Scientist: The target is a Sphingomonas cellulose synthase, possibly a single domain of it: MSKPMLMPWRLDASEAGLQPPVMLACHMVDEAWEVAEPVQAQAFFRAIGARIARAYPLSEAHSNDEIFAAMNAFWAESGWGRAVLRFARGGLQIEHSDLPLAPSGMDEGRWHETTVAVLSGIYDHWLGQLGGGASIRTRVIGSSERSVEFFYGA

The starting minibinder has 93 residues: SDEVEELLEEILDADDIDEFIEAVEELLEVIKDSEDKNEKKLYQNLDFLKEMYESIMEAIDESDEDNDEEKEELEEEFKENVRKHVREYRRRQ

Predicted structure:
Amino acid sequence: MSKPMLMPWRLDASEAGLQPPVMLACHMVDEAWEVAEPVQAQAFFRAIGARIARAYPLSEAHSNDEIFAAMNAFWAESGWGRAVLRFARGGLQIEHSDLPLAPSGMDEGRWHETTVAVLSGIYDHWLGQLGGGASIRTRVIGSSERSVEFFYGA
Amino acid sequence: SDEVEELLEEILDADDIDEFIEAVEELLEVIKDSEDKNEKKLYQNLDFLKEMYESIMEAIDESDEDNDEEKEELEEEFKENVRKHVREYRRRQ
Repeated sequence: MSKPMLMPWRLDASEAGLQPPVMLACHMVDEAWEVAEPVQAQAFFRAIGARIARAYPLSEAHSNDEIFAAMNAFWAESGWGRAVLRFARGGLQIEHSDLPLAPSGMDEGRWHETTVAVLSGIYDHWLGQLGGGASIRTRVIGSSERSVEFFYGA
Repeated sequence: SDEVEELLEEILDADDIDEFIEAVEELLEVIKDSEDKNEKKLYQNLDFLKEMYESIMEAIDESDEDNDEEKEELEEEFKENVRKHVREYRRRQ
């Protein structure tokens, strides 16, 4: 009975998360950052965010608070954390917390940059559909462990 | 209703920003409790736009610099975006 090489990889196989969709996604993320310039990779993931927002449009709501609750219902259902959105001087401040942890084997910093870019695209699309101007984009104004602060405004 | 239609015409016609905003606010009050799907959507869009406009204008007003051109651009953009939603609402009627 032949055996493969020594078991260092078998010892790692006890970690959860080695599912084909997760492996494919992680390697696609790595490929994008490795072959594209950083700005291009960010734009790619922002476009993925817009695609997600088109697939999961916000339900019709009556007030801004109901809109923000609908966003949070999606975050909770999908495991993407939660957000506090409030109008502030110059626009809308978004504090997004409890971001998902990187999959096993994925660089934490790269995963964070990917997640932030995707979220930026989601917020751009949702808020643009509410009536925000085409010139307004979601910007990162702060970042910390498992959280990010965005600003949508001038 | 006749009140809604009058406010829509005022919004489409008003050049003065204060008159424009008053018409938008009055329209929002009239339709805030509507169960009509198209009025709910109009409310959602205009209320969000109005909050964004006020937030951005507040930041401009608090600046020490002369920002007359920036204010005029924001006012015109706000009117255009509101009017797009008003026209879309009418098309659905």

Where do they meet?

Colleague: Binder helix 3 runs from target H62 and N64, across a hydrophobic patch around target F87, L127 and L130, to the target's R89–G91 loop. All the structures and binding outcomes here are computer predictions rather than measurements.

Scientist: Each design mutates the best binder so far, the parent sequence. Is M52E+S55A+N81I a stronger binder?

Colleague: No, it's predicted to be far weaker, with no reliable pose. In the parent sequence, M52 rests against target F87, G91 and Y152, S55 shares a backbone hydrogen bond with target G90, and N81 on helix 4 only grazes the target. Burying a charge at 52 could be costly, though that mutation isn't isolated.

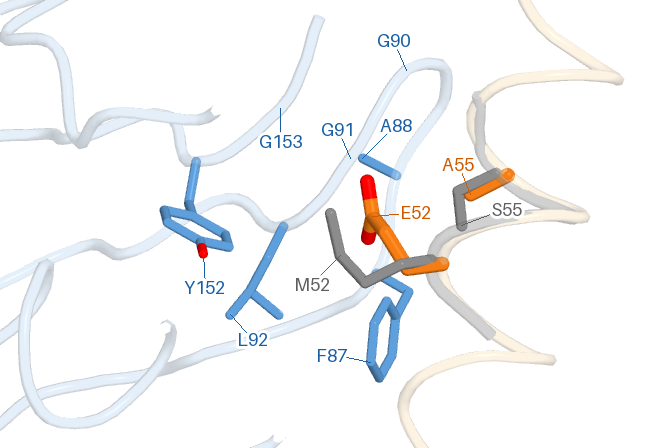
M52E+S55A overlaid on the earlier pose near target F87, G90 and Y152, with old side chains gray, new ones orange and target residues blue. In every panel, a dashed line is a polar contact in that particular model; some don't hold up in repeat predictions, and the text doesn't count them.

Scientist: Does E51N+I56A+E62H gain or lose affinity?

Colleague: Neither; predicted affinity is conserved, so the parent sequence stays. N51 still meets target F87, A56 loses most of isoleucine's contact with target G90 and A154, and H62 on the binder replaces a salt bridge to target R89 with a hydrogen bond.

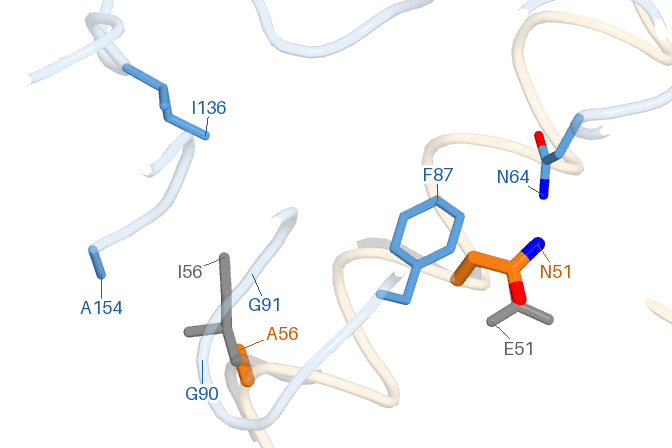
I56A+E51N near target F87, G90 and A154.

Scientist: How would binding shift with A59G?

Colleague: It would probably not shift in the model. Alanine leans on target R89 while glycine only brushes that loop, so the methyl group seems dispensable.

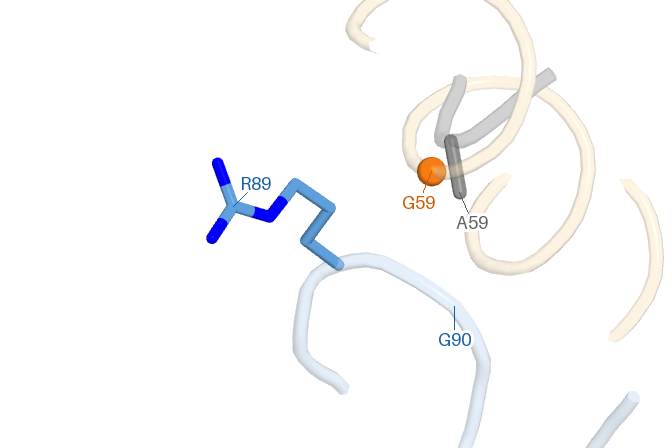
A59G beside target R89 and G90.

Scientist: Is D47F+A59G+E62D stronger?

Colleague: No, it's predicted to be weaker, and its placement is uncertain. Phenylalanine can't reproduce D47's side-chain hydrogen bond to target N64, and the shorter D62 may reach target R89 less easily. Since A59G alone is tolerated, suspicion falls on those two or the combination.

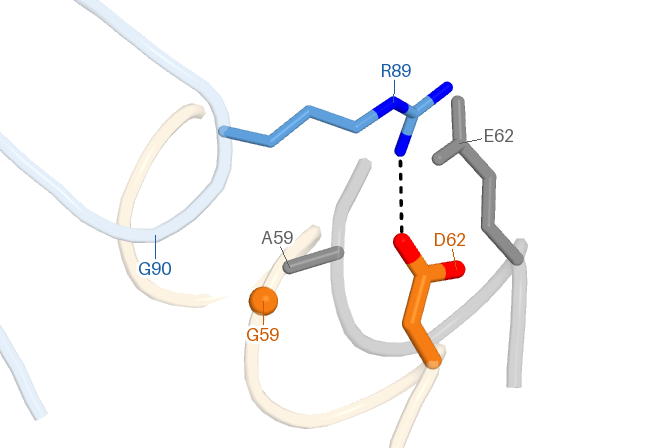
E62D+A59G beside target R89 and G90.

Scientist: Does F48V+M52I gain or lose affinity?

Colleague: It loses a great deal of predicted affinity, and no dependable pose emerges. F48 normally lies against target F87, L127 and L130, with M52 alongside. Shorter, beta-branched side chains probably fill this patch poorly and suit a helix less well.

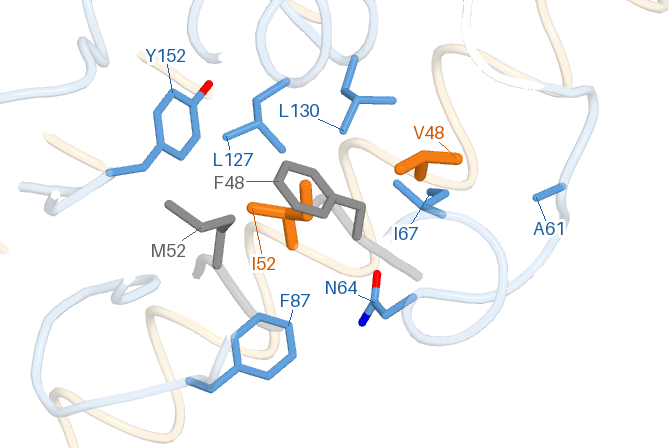
F48V+M52I near target F87, L127, L130 and Y152.

Scientist: What would Q44N do to binding?

Colleague: The prediction is that it would weaken, leaving the pose unresolved. Q44 contacts target I67 and L130. Asparagine keeps the amide but is a carbon shorter and less favorable in helices, and either difference might matter.

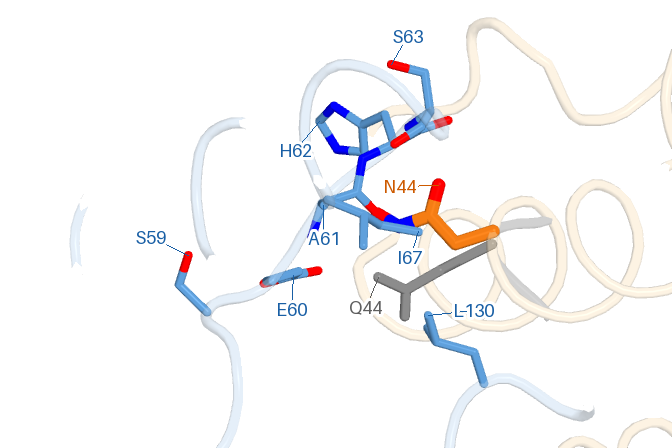
Q44N near target H62, I67 and L130.

Scientist: Does N45D+M52A bind more strongly?

Colleague: No, far more weakly in the model, without a trustworthy pose. Alanine can't match methionine's reach toward target F87 and Y152. N45 only skims target Q129 and L130, so lost packing at 52 seems the likelier cause, though the new charge could contribute.

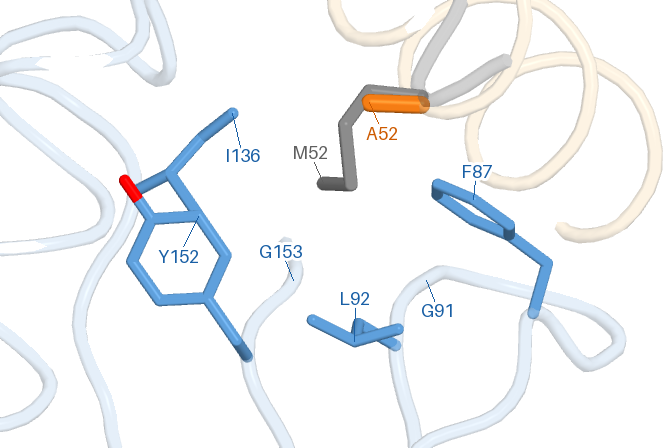
M52A near target F87, G91 and Y152.

Scientist: Is affinity gained or lost with K37P+S55I?

Colleague: Predicted affinity is lost, and the binding arrangement is unclear. K37 normally touches target E60, and S55 sits against target G90 and G91. Proline might disturb helix 3, or isoleucine might crowd that target loop.

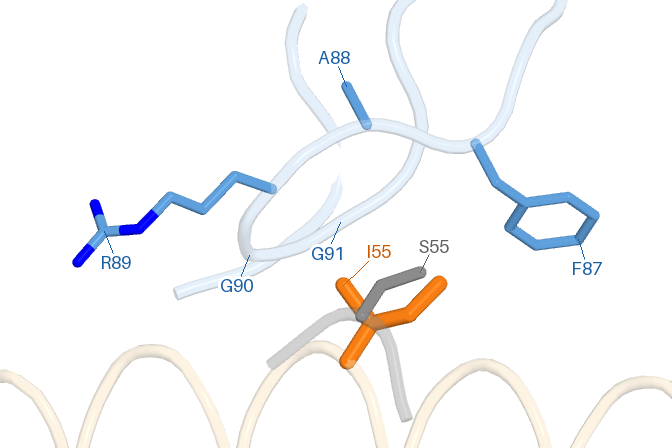
S55I near target F87, G90 and G91.

Scientist: How would binding respond to Y43H+E58Q+L74Y?

Colleague: It's expected to strengthen, and this becomes the parent sequence. Where tyrosine rests against target H62, H43 hydrogen-bonds to its backbone. Q58 and Y74, at positions previously without steady contact, just graze target R89 and I136, respectively. The new bond is a plausible cause, but this design can't separate the three.

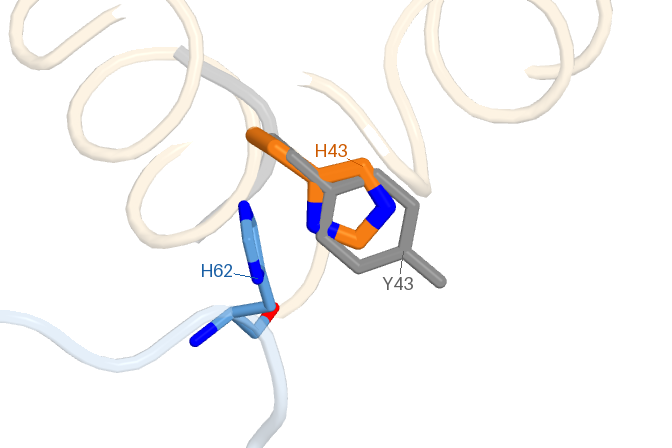
Y43H beside target H62.

Scientist: Is D47Q+E51F+S55H a stronger binder?

Colleague: No, it's predicted to be far weaker. Q47 still bonds to target N64, and F51 extends that position's contacts from target F87 to N64 and F68. But H55 loses the backbone bond to target G90, the pose shifts, and binder S34, K40 and H43 lose contacts with target H62. The added packing apparently doesn't compensate.

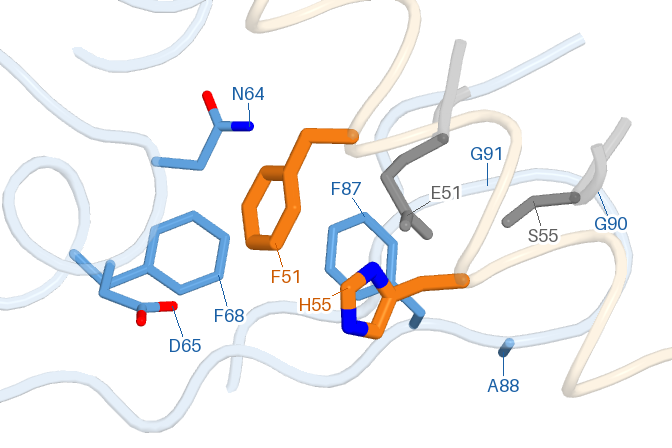
E51F+S55H near target N64, F68, F87 and G90.

Scientist: Does L49M gain or lose affinity?

Colleague: It gains predicted affinity and is carried forward. Both side chains lie against target G131, but flexible methionine may let the helix settle better. Binder H43 adds packing with target H62, D47 bonds to target N64's backbone, and F48 reaches target G131. Meanwhile, F48 loses target Y152, and binder E77 loses its bond to target S135.

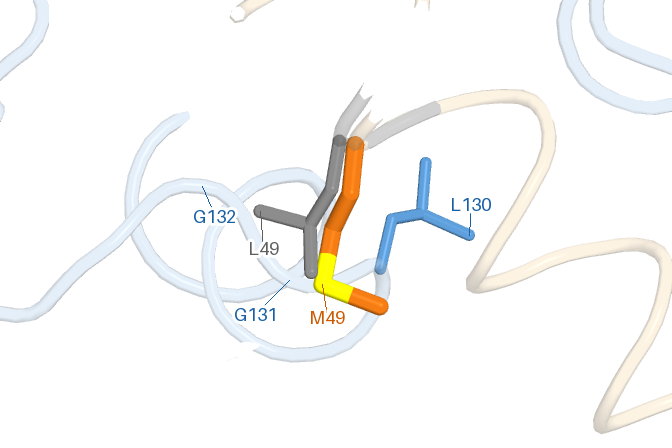
L49M beside target L130, G131 and G132.

Scientist: How would binding shift with K32H+K40Q+M49L?

Colleague: It would likely weaken sharply, by the prediction. Loop residue 32 loses its faint touch on target H62, Q40 keeps that target residue but loses target E60, and L49 still meets target G131. Undoing L49M probably hurts, as may removing positive charge near the target's glutamate.

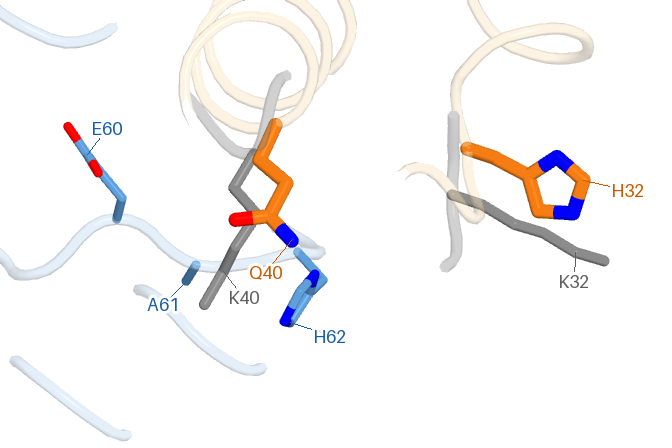
K40Q+K32H near target E60 and H62.

Scientist: Is F48M stronger?

Colleague: No, its computed binding is far weaker, with no convincing pose. In the parent sequence, F48 touches target N64, F87, L127, L130 and G131. Methionine is hydrophobic too, so the ring's broad, rigid shape seems to matter.

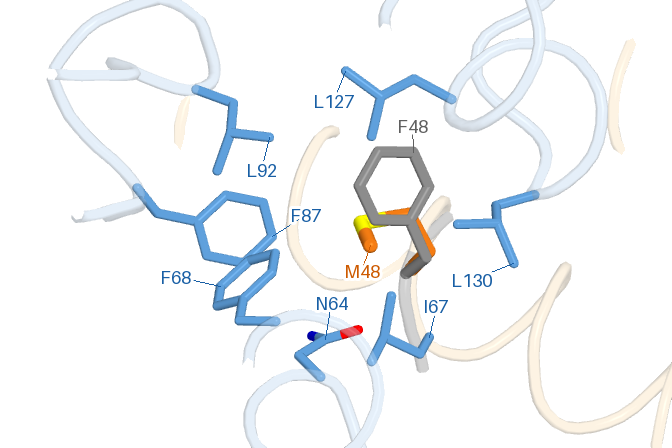
F48M among target N64, F87, L127 and L130.

Scientist: Does Q44G+D47E gain or lose affinity?

Colleague: It gains in the prediction and becomes the parent sequence. G44 gives up packing against target I67 and L130 for a backbone-to-backbone hydrogen bond with target H62. E47 keeps the bond to target N64's backbone and lies against target S63 and N64. Glycine may allow a closer approach while glutamate adds reach, but neither earns the credit alone.

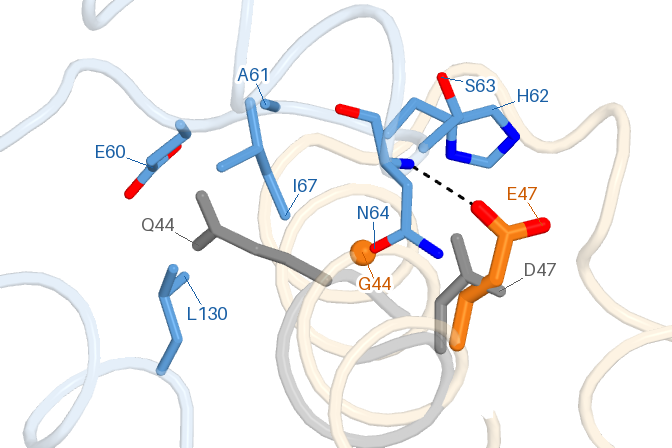
Q44G+D47E near target H62, S63, N64 and I67.

Scientist: What would E80R do to binding?

Colleague: Modelled binding would probably not shift. Neither side chain at this helix 4 position makes steady contact with the target, which may explain why reversing the charge matters so little.

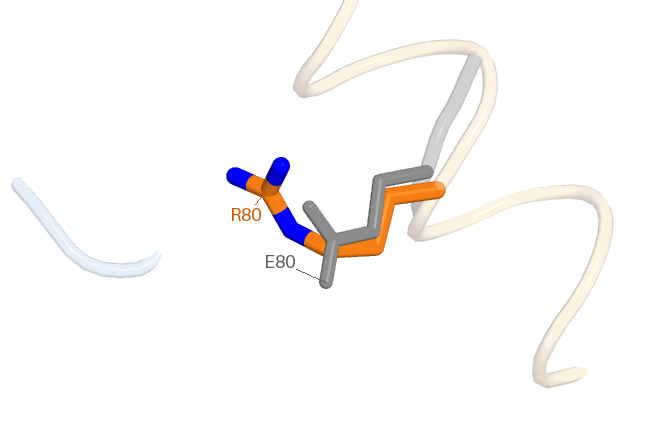
E80R, with no target residue close enough to draw.

Scientist: Is N38D+K40R+E73I a stronger binder?

Colleague: No, it's predicted to bind about as well, so it isn't kept. R40 retains lysine's packing with target H62, adds a hydrogen bond there and forms a salt bridge with target E66. Binder positions 38 and 73 remain out of steady contact. The contacts don't explain the lack of gain.

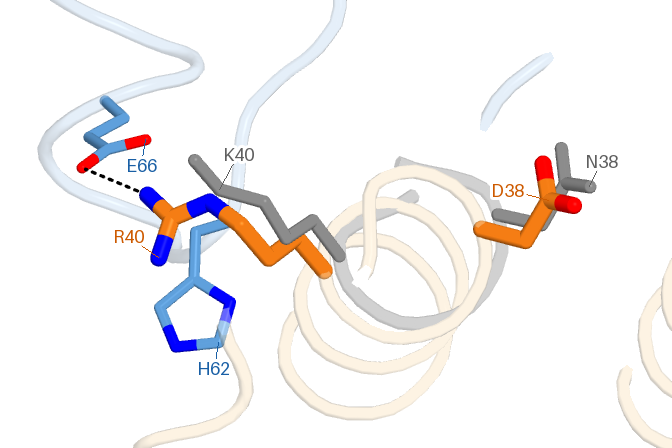
K40R+N38D with target H62 and E66.

Scientist: Does H43Y gain or lose affinity?

Colleague: It loses predicted affinity. Tyrosine only brushes target H62, giving up histidine's packing and its bond to that backbone, and binder E47 loses contact with target S63. This single reversal supports a contribution from H43 itself.

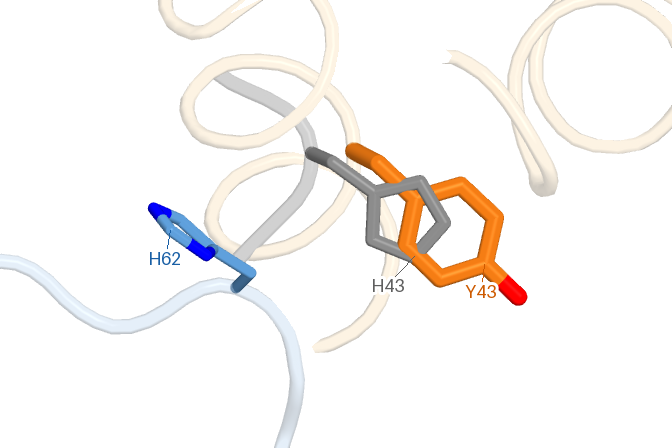
H43Y beside target H62.

Scientist: Which design comes out best overall?

Colleague: The one carrying Y43H+Q44G+D47E+L49M+E58Q+L74Y, which has a confidently modelled interface and is predicted to bind far better than the start: SDEVEELLEEILDADDIDEFIEAVEELLEVIKDSEDKNEKKLHGNLEFMKEMYESIMQAIDESDEDNDEEKEEYEEEFKENVRKHVREYRRRQ

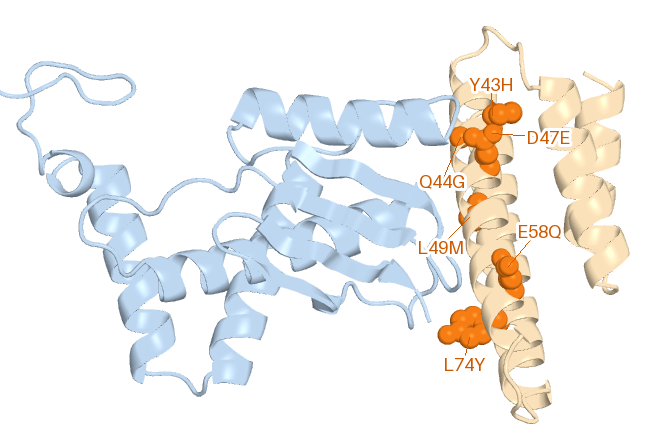
The whole final complex, with the target pale blue, the binder pale orange and side chains that differ from the start as orange spheres.

Scientist: So what does this target want from a binder?

Colleague: The predictions favor a helix with a hydrophobic center: phenylalanine at 48 against target F87, L127 and L130, methionine at 49 over target G131, and methionine at 52 toward target Y152. Beside that, they favor hydrogen bonds to the backbone of target H62 and N64, from histidine at 43 and the pairing of glycine at 44 with glutamate at 47. A small serine at 55 appears to suit the target's G90–G91 loop.

They disfavor losing the ring at 48, asparagine at 44 and tyrosine at 43. Replacing M52 or enlarging S55 also looks risky, though that evidence comes only from combined mutations. Binder positions 56, 59, 62 and 80 tolerate some change, and extra contacts alone don't guarantee better predicted binding.